The target was acetylglutamate kinase from Lactococcus lactis, an enzyme of arginine biosynthesis, and the sequence used may cover just one domain. The binding site lay mostly on helices, mixing hydrophobic and charged side chains, with a little help from a strand and a loop.

Target: MSAEQFILLSDVRGLYGNFPDEESFIDEINLTNLEKLVKEKKITDGMIPKIEAIKYAMFEGLGQAVLLDGRVPHALLLELFTDKGQGTMINH

Starting nanobody: QVQLQESGGGLVQAGGSLRLSCAASGNTFSINIMGWYRQAPGKEREFVAAIGRRGRARYADSVKGRFTISRDNAKNTVYLQMNSLKPEDTAVYYCASLETGYWGQGTQVTVSS

This is the structural model for those sequences.
């Protein structure tokens, strides 16, 4: 079991089922459903390379990835030291 | 923070080869995963290949066996060797720093029969 995470900063909160509707924010998603979002064109063009980076890292063996809002001060510290993540977690 | 400049595009006959380059500058220590995308007229931009810092590569199915991505970390440059080119490969090819979401300006590749 890999404990390693791939952490990416973005200029938005994370992933949405229907951006920018806050009620559609996704706390956690697996790779299969992530690919579905991309195929359904629910992902902005600026996020597409970051999703490919996530896929690359997870296929290389990392257990999960996290998209964090890089605009939030101390976003990485909040993610590491709270029980609830601040962005979208991507699992296998 | 990262600037990307593609080069090496041009016109080539079907069956021919081209080698694209992408030079990265700026904060290059934060660049771990680089990739190539392409966009044909009237189509959406599509993934072509990605390569990590240690040199492992991933490819779209449509280019496997014909295209090879590589990198020279000392020069902060990523390459796309394109062999056995087909008219269907005609597109603007974009380099990307995948983690940051930065794109280059693109280089035109045109494959004629």
């Amino acid at each position: 079991m890999s404990a390693e995470q791939f952490i990416l900063l973005s200029d938005v909160r994370g992933l949405y089922g229907n951006f920018p509707d806050e009620e559609s924010f996704i706390d956690e998603i697996n790779l299969t459903n992530l690919e579905k979002l991309v195929k359904e064109k629910k992902i902005t063009d600026g996020m597409i390379p970051k999703i490919e980076a996530i896929k690359y890292a997870m296929f290389e063996g990392l257990g999960q990835a996290v998209l964090l809002d890089g605009r939030v001060p101390h976003a990485l510290l909040l993610e590491l030291f709270t029980d609830k993540g601040q962005g979208t977690m991507i699992n296998h | 923070q990262v600037q990307l400049q593609e080069s090496g595009g041009g016109l080539v006959q079907a069956g021919g080869s081209l080698r694209l380059s992408c030079a990265a500058s700026g904060n290059t220590f934060s660049i771990n995963i680089m990739g190539w995308y392409r966009q044909a007229p009237g189509k959406e931009r599509e993934f072509v290949a990605a390569i990590g810092r240690r040199g492992r590569a991933r490819y779209a199915d449509s280019v496997k066996g014909r295209f090879t991505i590589s990198r020279d970390n000392a020069k902060n440059t990523v390459y796309l060797q394109m062999n056995s080119l087909k008219p269907e490969d005609t597109a603007v090819y974009y380099c990307a720093s995948l983690e940051t979401g930065y794109w280059g300006q693109g280089t035109q590749v045109t494959v004629s029969s």

Residues are numbered sequentially along each chain, not by an antibody scheme. All structures and binding changes here came from a model's predictions, not from measurements.

At the start, the nanobody's CDR2 lay against the target's Tyr56, Phe59 and Glu60, while CDR3 covered target residues Pro49 to Ala53 and reached Phe6 and Leu8. Each variant was compared with its parent, the best design up to that point.

The first variant, G52S/R58Y/L98M, was predicted to bind much more weakly, and the model could not place it reliably. In the parent, Gly52 made a backbone hydrogen bond to the target's Tyr56, Arg58 formed a salt bridge with the target's Glu52, and Leu98 nestled against the target's Pro49, Glu52 and Ala53. With three contact positions changed together, none could be singled out.

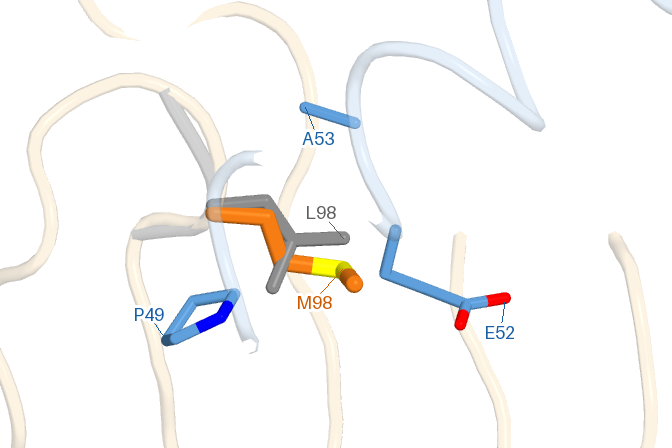
L98M overlaid on the parent's pose near target Pro49, Glu52 and Ala53, with the old side chain gray, the new one orange and target residues blue. Only one of the repeated predictions is pictured each time, with dashes for its possible hydrogen bonds; some don't hold up in repeat predictions, and the text doesn't count them.

A50M, in CDR2, brought a large predicted loss and no dependable pose. The small Ala50 had only grazed the target's Tyr56, but a light contact need not mean spare room, and methionine was probably too long for the gap.

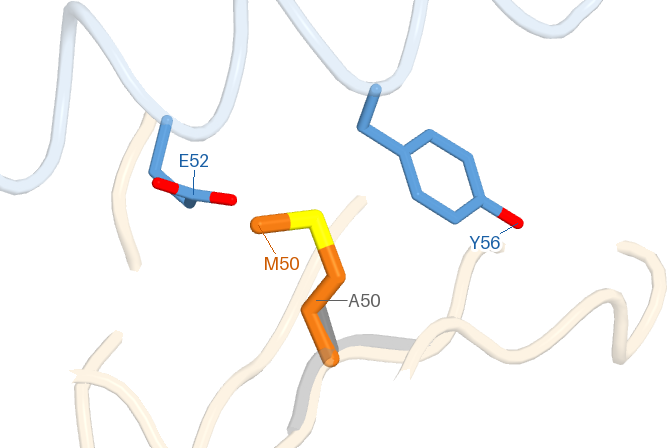
A50M overlaid on the parent's pose, beside target Glu52 and Tyr56.

With A96V, in CDR3, the modelled interaction got much stronger. Ala96 had made no consistent contact, whereas valine rested on the target's Pro49, its two extra methyl groups apparently filling space beside that nonpolar ring. The nanobody's Ile33 also took over from Glu99 in contacting the target's Phe6, and its Ala50 settled against the target's Tyr56. This variant became the parent.

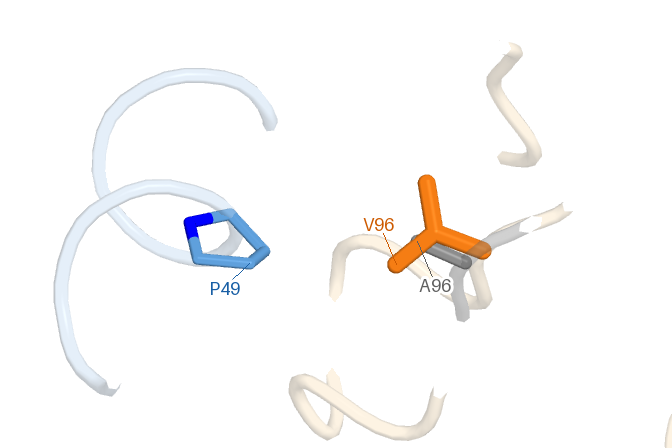
A96V beside target Pro49.

R58Y on its own was predicted to bind more weakly. Like the arginine, tyrosine lay against the target's Tyr56 and Phe59, and it added a hydrogen bond to the Phe59 backbone. However, the nanobody's Ala50 lost its packing on that target tyrosine, which may have outweighed the new bond.

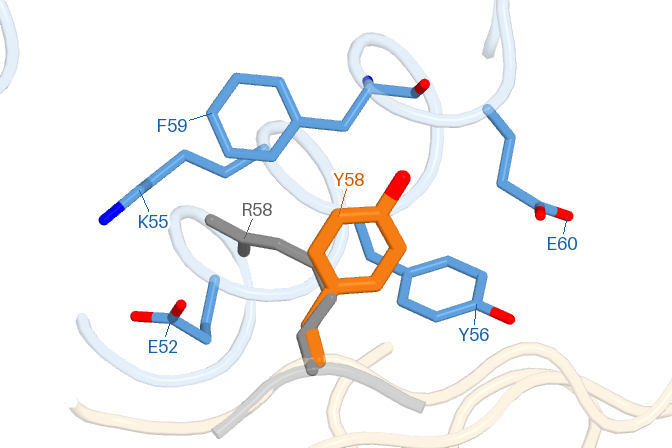
R58Y among target Glu52, Lys55, Tyr56, Phe59 and Glu60.

I51L left predicted binding about the same. Both isomers only brushed the target's Tyr56. The nanobody's Arg56 gained hydrogen bonds with the target's Phe59 and Glu60 while Ala50 lost its packing, an apparently even trade, and the parent was kept.

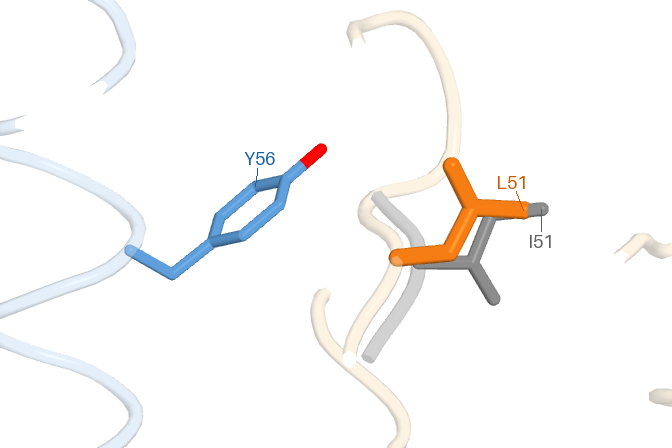
I51L near target Tyr56.

G52F made the modelled interaction far weaker, leaving no trustworthy placement. Glycine had brought the CDR2 backbone close enough to hydrogen-bond with the target's Tyr56, and a phenyl ring likely prevented that approach.

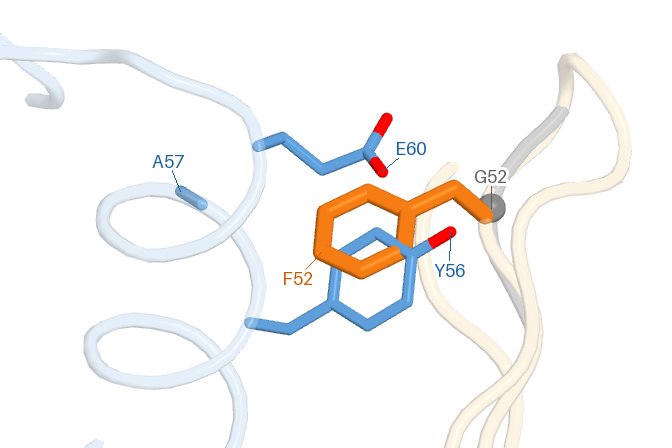
G52F overlaid on the parent's pose, next to target Tyr56, Ala57 and Glu60.

T100Q, in CDR3, made no real difference to the prediction and was not adopted. Threonine and glutamine, both polar, each skimmed the target's Lys50. The neighbouring Glu99 regained contact with the target's Phe6 and added a backbone hydrogen bond to that lysine, without evident benefit.

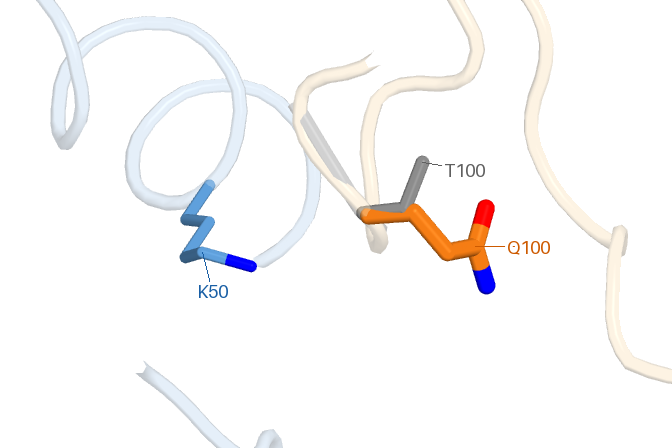
T100Q near target Lys50.

A50L/L98S/G101E was predicted to bind far more weakly, with no convincing pose. Leucine may have crowded position 50 against the target's Tyr56, as methionine seemed to. Serine removed most of the nonpolar side chain that had covered the target's Pro49 and Ala53, and glutamate put bulk and charge where Gly101 had passed lightly by the target's Pro49 and Lys50. Any of these could have contributed.

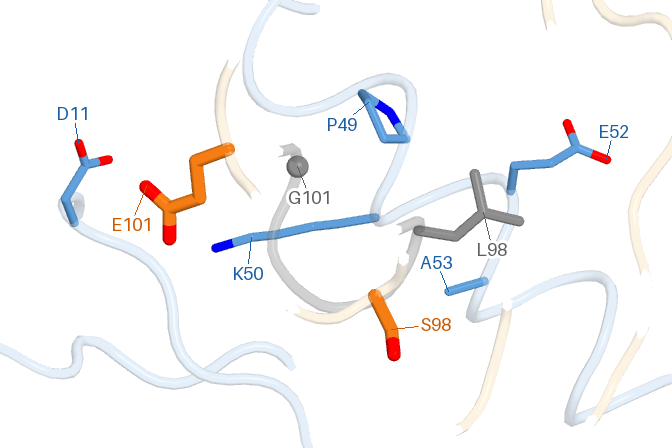
L98S and G101E overlaid on the parent's pose, with target Asp11, Pro49, Lys50, Glu52 and Ala53.

Another large predicted loss came with I51V/R58Q/G101Q, which also could not be placed reliably. Glutamine replaced the longer arginine that had lain along the target's Tyr56 and Phe59, while the other substitutions shrank Ile51 and enlarged Gly101, both marginal contacts. Their separate effects remained unknown.

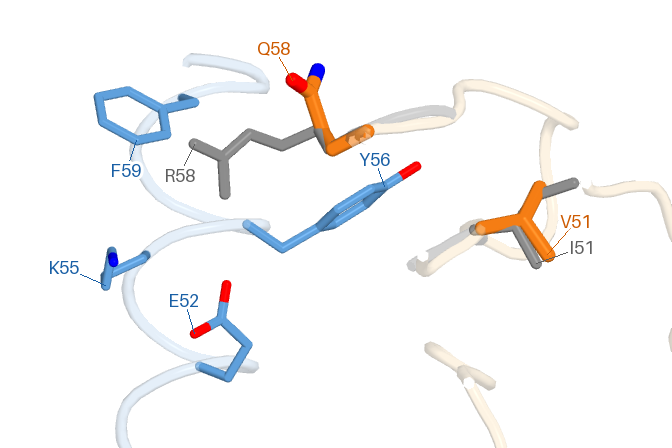
R58Q and I51V overlaid on the parent's pose, near target Glu52, Lys55, Tyr56 and Phe59.

R54P/R58Y/T100Q was predicted to bind more tightly, and all three substitutions joined A96V in the new parent. This time Tyr58 extended its packing from the target's Tyr56 and Phe59 to Glu60, and hydrogen-bonded to that glutamate. Pro54 grazed the target's Tyr56, where arginine had made no lasting contact. Gln100 still skimmed the target's Lys50, and Glu99 again made a backbone hydrogen bond to it.

Alone, R58Y had been a predicted loss and T100Q neutral. Proline may have stiffened CDR2 in a shape that suited the tyrosine, but R54P was never tried alone, so the credit belonged to the combination.

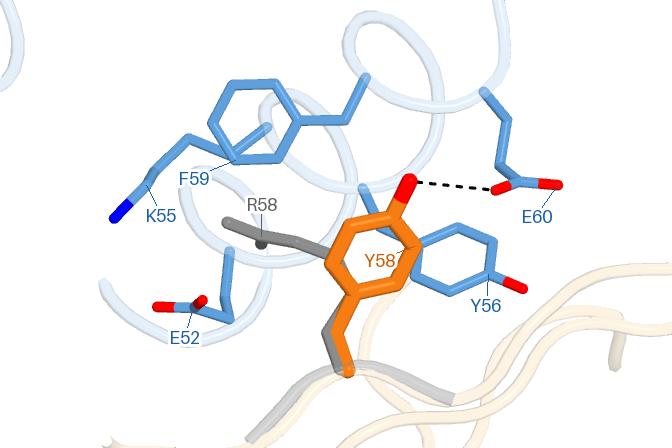
R58Y among target Glu52, Lys55, Tyr56, Phe59 and Glu60.

For G52L/G55Y/L98F, the modelled interaction got much weaker and no reliable pose emerged. Two CDR2 glycines gained large side chains: Gly52 had hydrogen-bonded to the target's Tyr56, and Gly55 had passed close to that residue and Glu60. Phenylalanine also replaced the leucine fitted against the target's Pro49, Glu52 and Ala53. Crowding was plausible at all three positions.

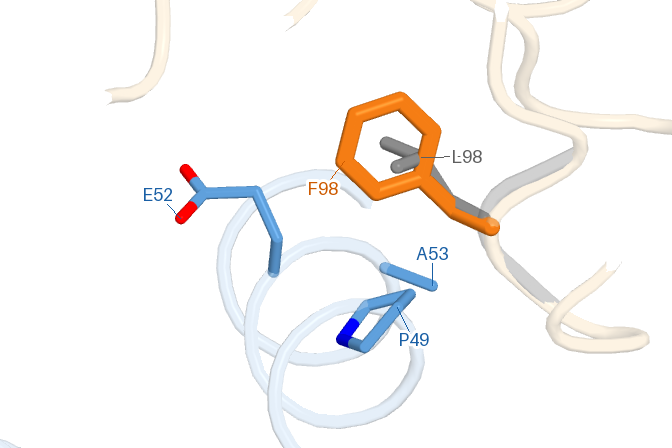
L98F overlaid on the parent's pose, against target Pro49, Glu52 and Ala53.

Tried on the updated parent, I51L again left predicted binding essentially unchanged and was set aside. Leucine kept the same faint contact with the target's Tyr56, and the nanobody's Arg56 once more picked up a hydrogen bond to the target's Phe59 backbone.

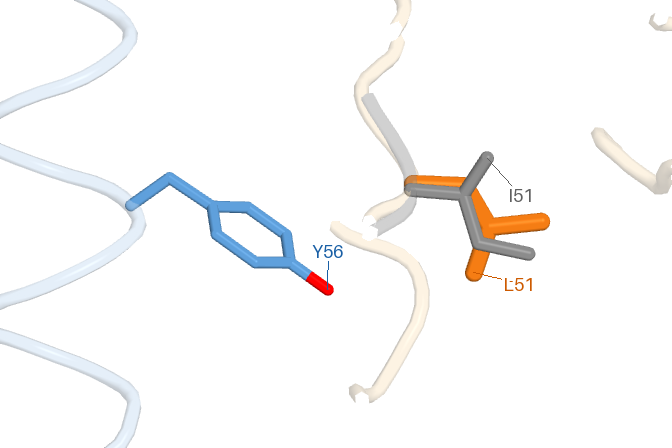
I51L beside target Tyr56.

G52Q/G55L/L98I produced a steep predicted loss and could not be positioned with confidence. The same two glycines facing the target's Tyr56 were replaced, and isoleucine moved the branch point of the side chain that had covered the target's Pro49 and Ala53. Losing Gly52 was a likely cause, given G52F, though the other substitutions may have added to it.

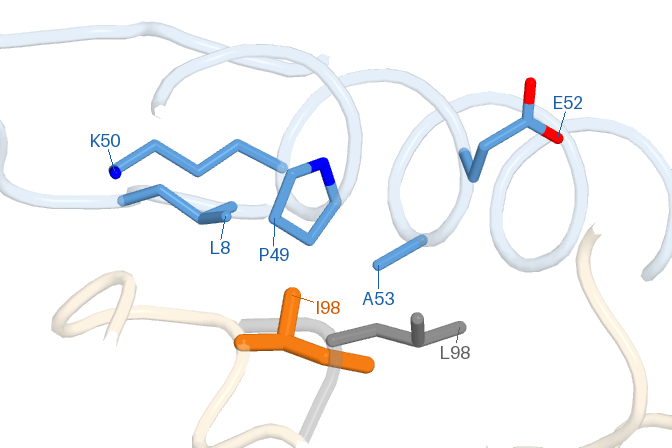
L98I with target Leu8, Pro49, Lys50, Glu52 and Ala53.

I51A was predicted to bind much more weakly. Alanine still brushed the target's Tyr56, but the pose shifted: Ala50 came off that ring, and Tyr58 lost both its packing and its hydrogen bond with the target's Glu60. Since leucine was tolerated here, position 51 probably needed hydrophobic bulk to support CDR2 from within the nanobody.

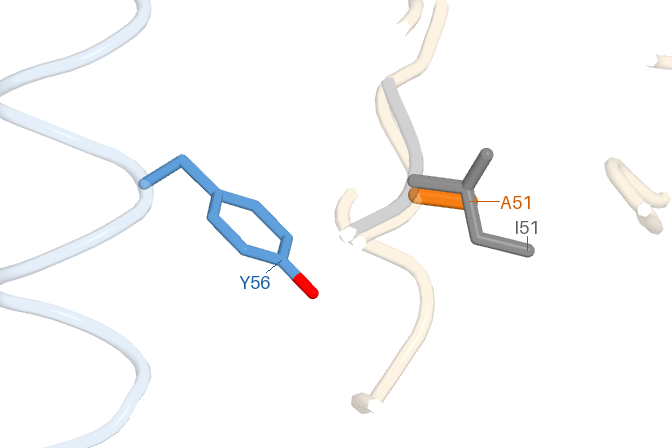
I51A near target Tyr56.

With G55M, the modelled interaction weakened sharply and the pose became uncertain. Gly55 had made only slight contact with the target's Tyr56 and Glu60. A side chain may have collided with them, or the loop may have needed backbone angles that glycine adopts most easily.

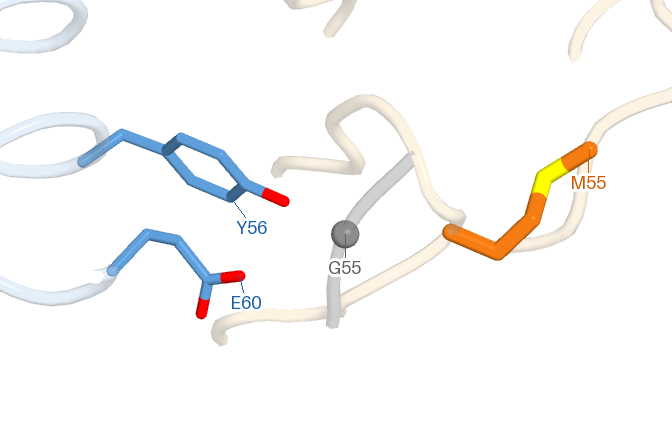
G55M overlaid on the parent's pose, near target Tyr56 and Glu60.

F29S/I31L/I51L gave a predicted gain and was carried forward. Neither CDR1 position, 29 or 31, made consistent contact with the target before or after, and Leu51 just grazed the target's Tyr56. The only new bond, from the nanobody's Arg56 to the target's Phe59 backbone, had also appeared with I51L alone, to no benefit. The contacts therefore did not explain the gain, though an indirect effect through CDR1 was possible.

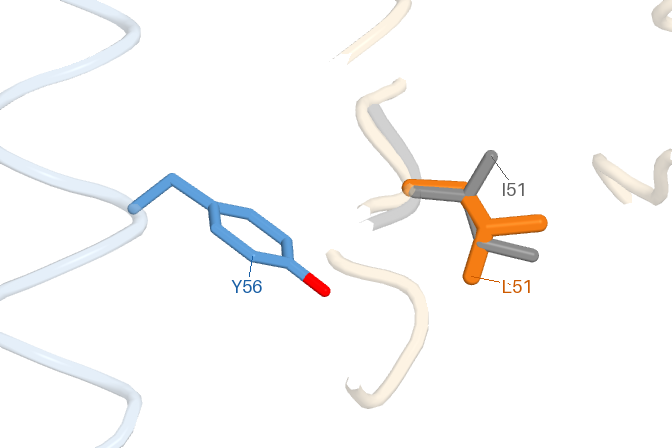
I51L next to target Tyr56.

That variant, F29S/I31L/I51L/R54P/R58Y/A96V/T100Q relative to the start, was the best overall. It had a confidently modelled interface and was predicted to bind far more tightly than the starting nanobody.

Final nanobody: QVQLQESGGGLVQAGGSLRLSCAASGNTSSLNIMGWYRQAPGKEREFVAALGRPGRAYYADSVKGRFTISRDNAKNTVYLQMNSLKPEDTAVYYCVSLEQGYWGQGTQVTVSS

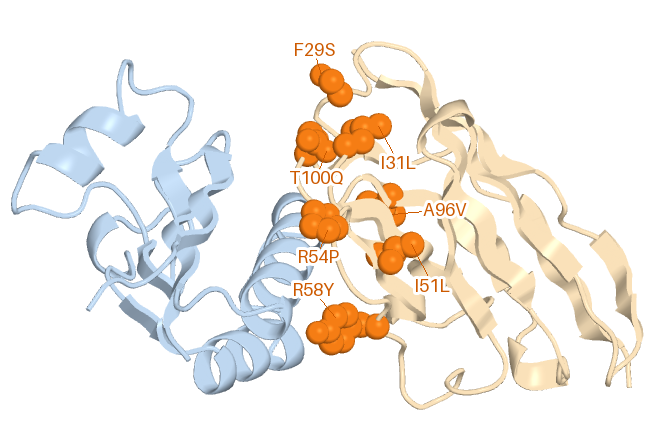
The whole final complex, with the target pale blue, the nanobody pale orange and side chains that differ from the start as orange spheres.

The predictions favored a binder that covered two neighbouring patches. Around the target's Pro49 and Ala53, they favored snug nonpolar side chains: Val96, the clearest single gain, with Leu98 and Trp103. Leu98 also made a backbone hydrogen bond to the target's Lys50, and every replacement fared poorly, though always alongside other substitutions. At the target's Tyr56, Phe59 and Glu60, they favored Ile33 against the tyrosine, Arg56 for a salt bridge to the glutamate, and Tyr58 for packing and hydrogen bonding, the last only in company with Pro54 and Gln100. Framework residues completed the interface, with Tyr37 and Phe47 resting on the target's Ile48 and Glu52, and Glu44 and Arg45 pairing with its Lys41 and Asp45.

Above all, the predictions favored letting CDR2 lie close to the target's Tyr56, with a small alanine at nanobody position 50, glycines at 52 and 55, and isoleucine or leucine at 51. The changes to avoid were adding bulk at those three small positions and stripping it from position 51.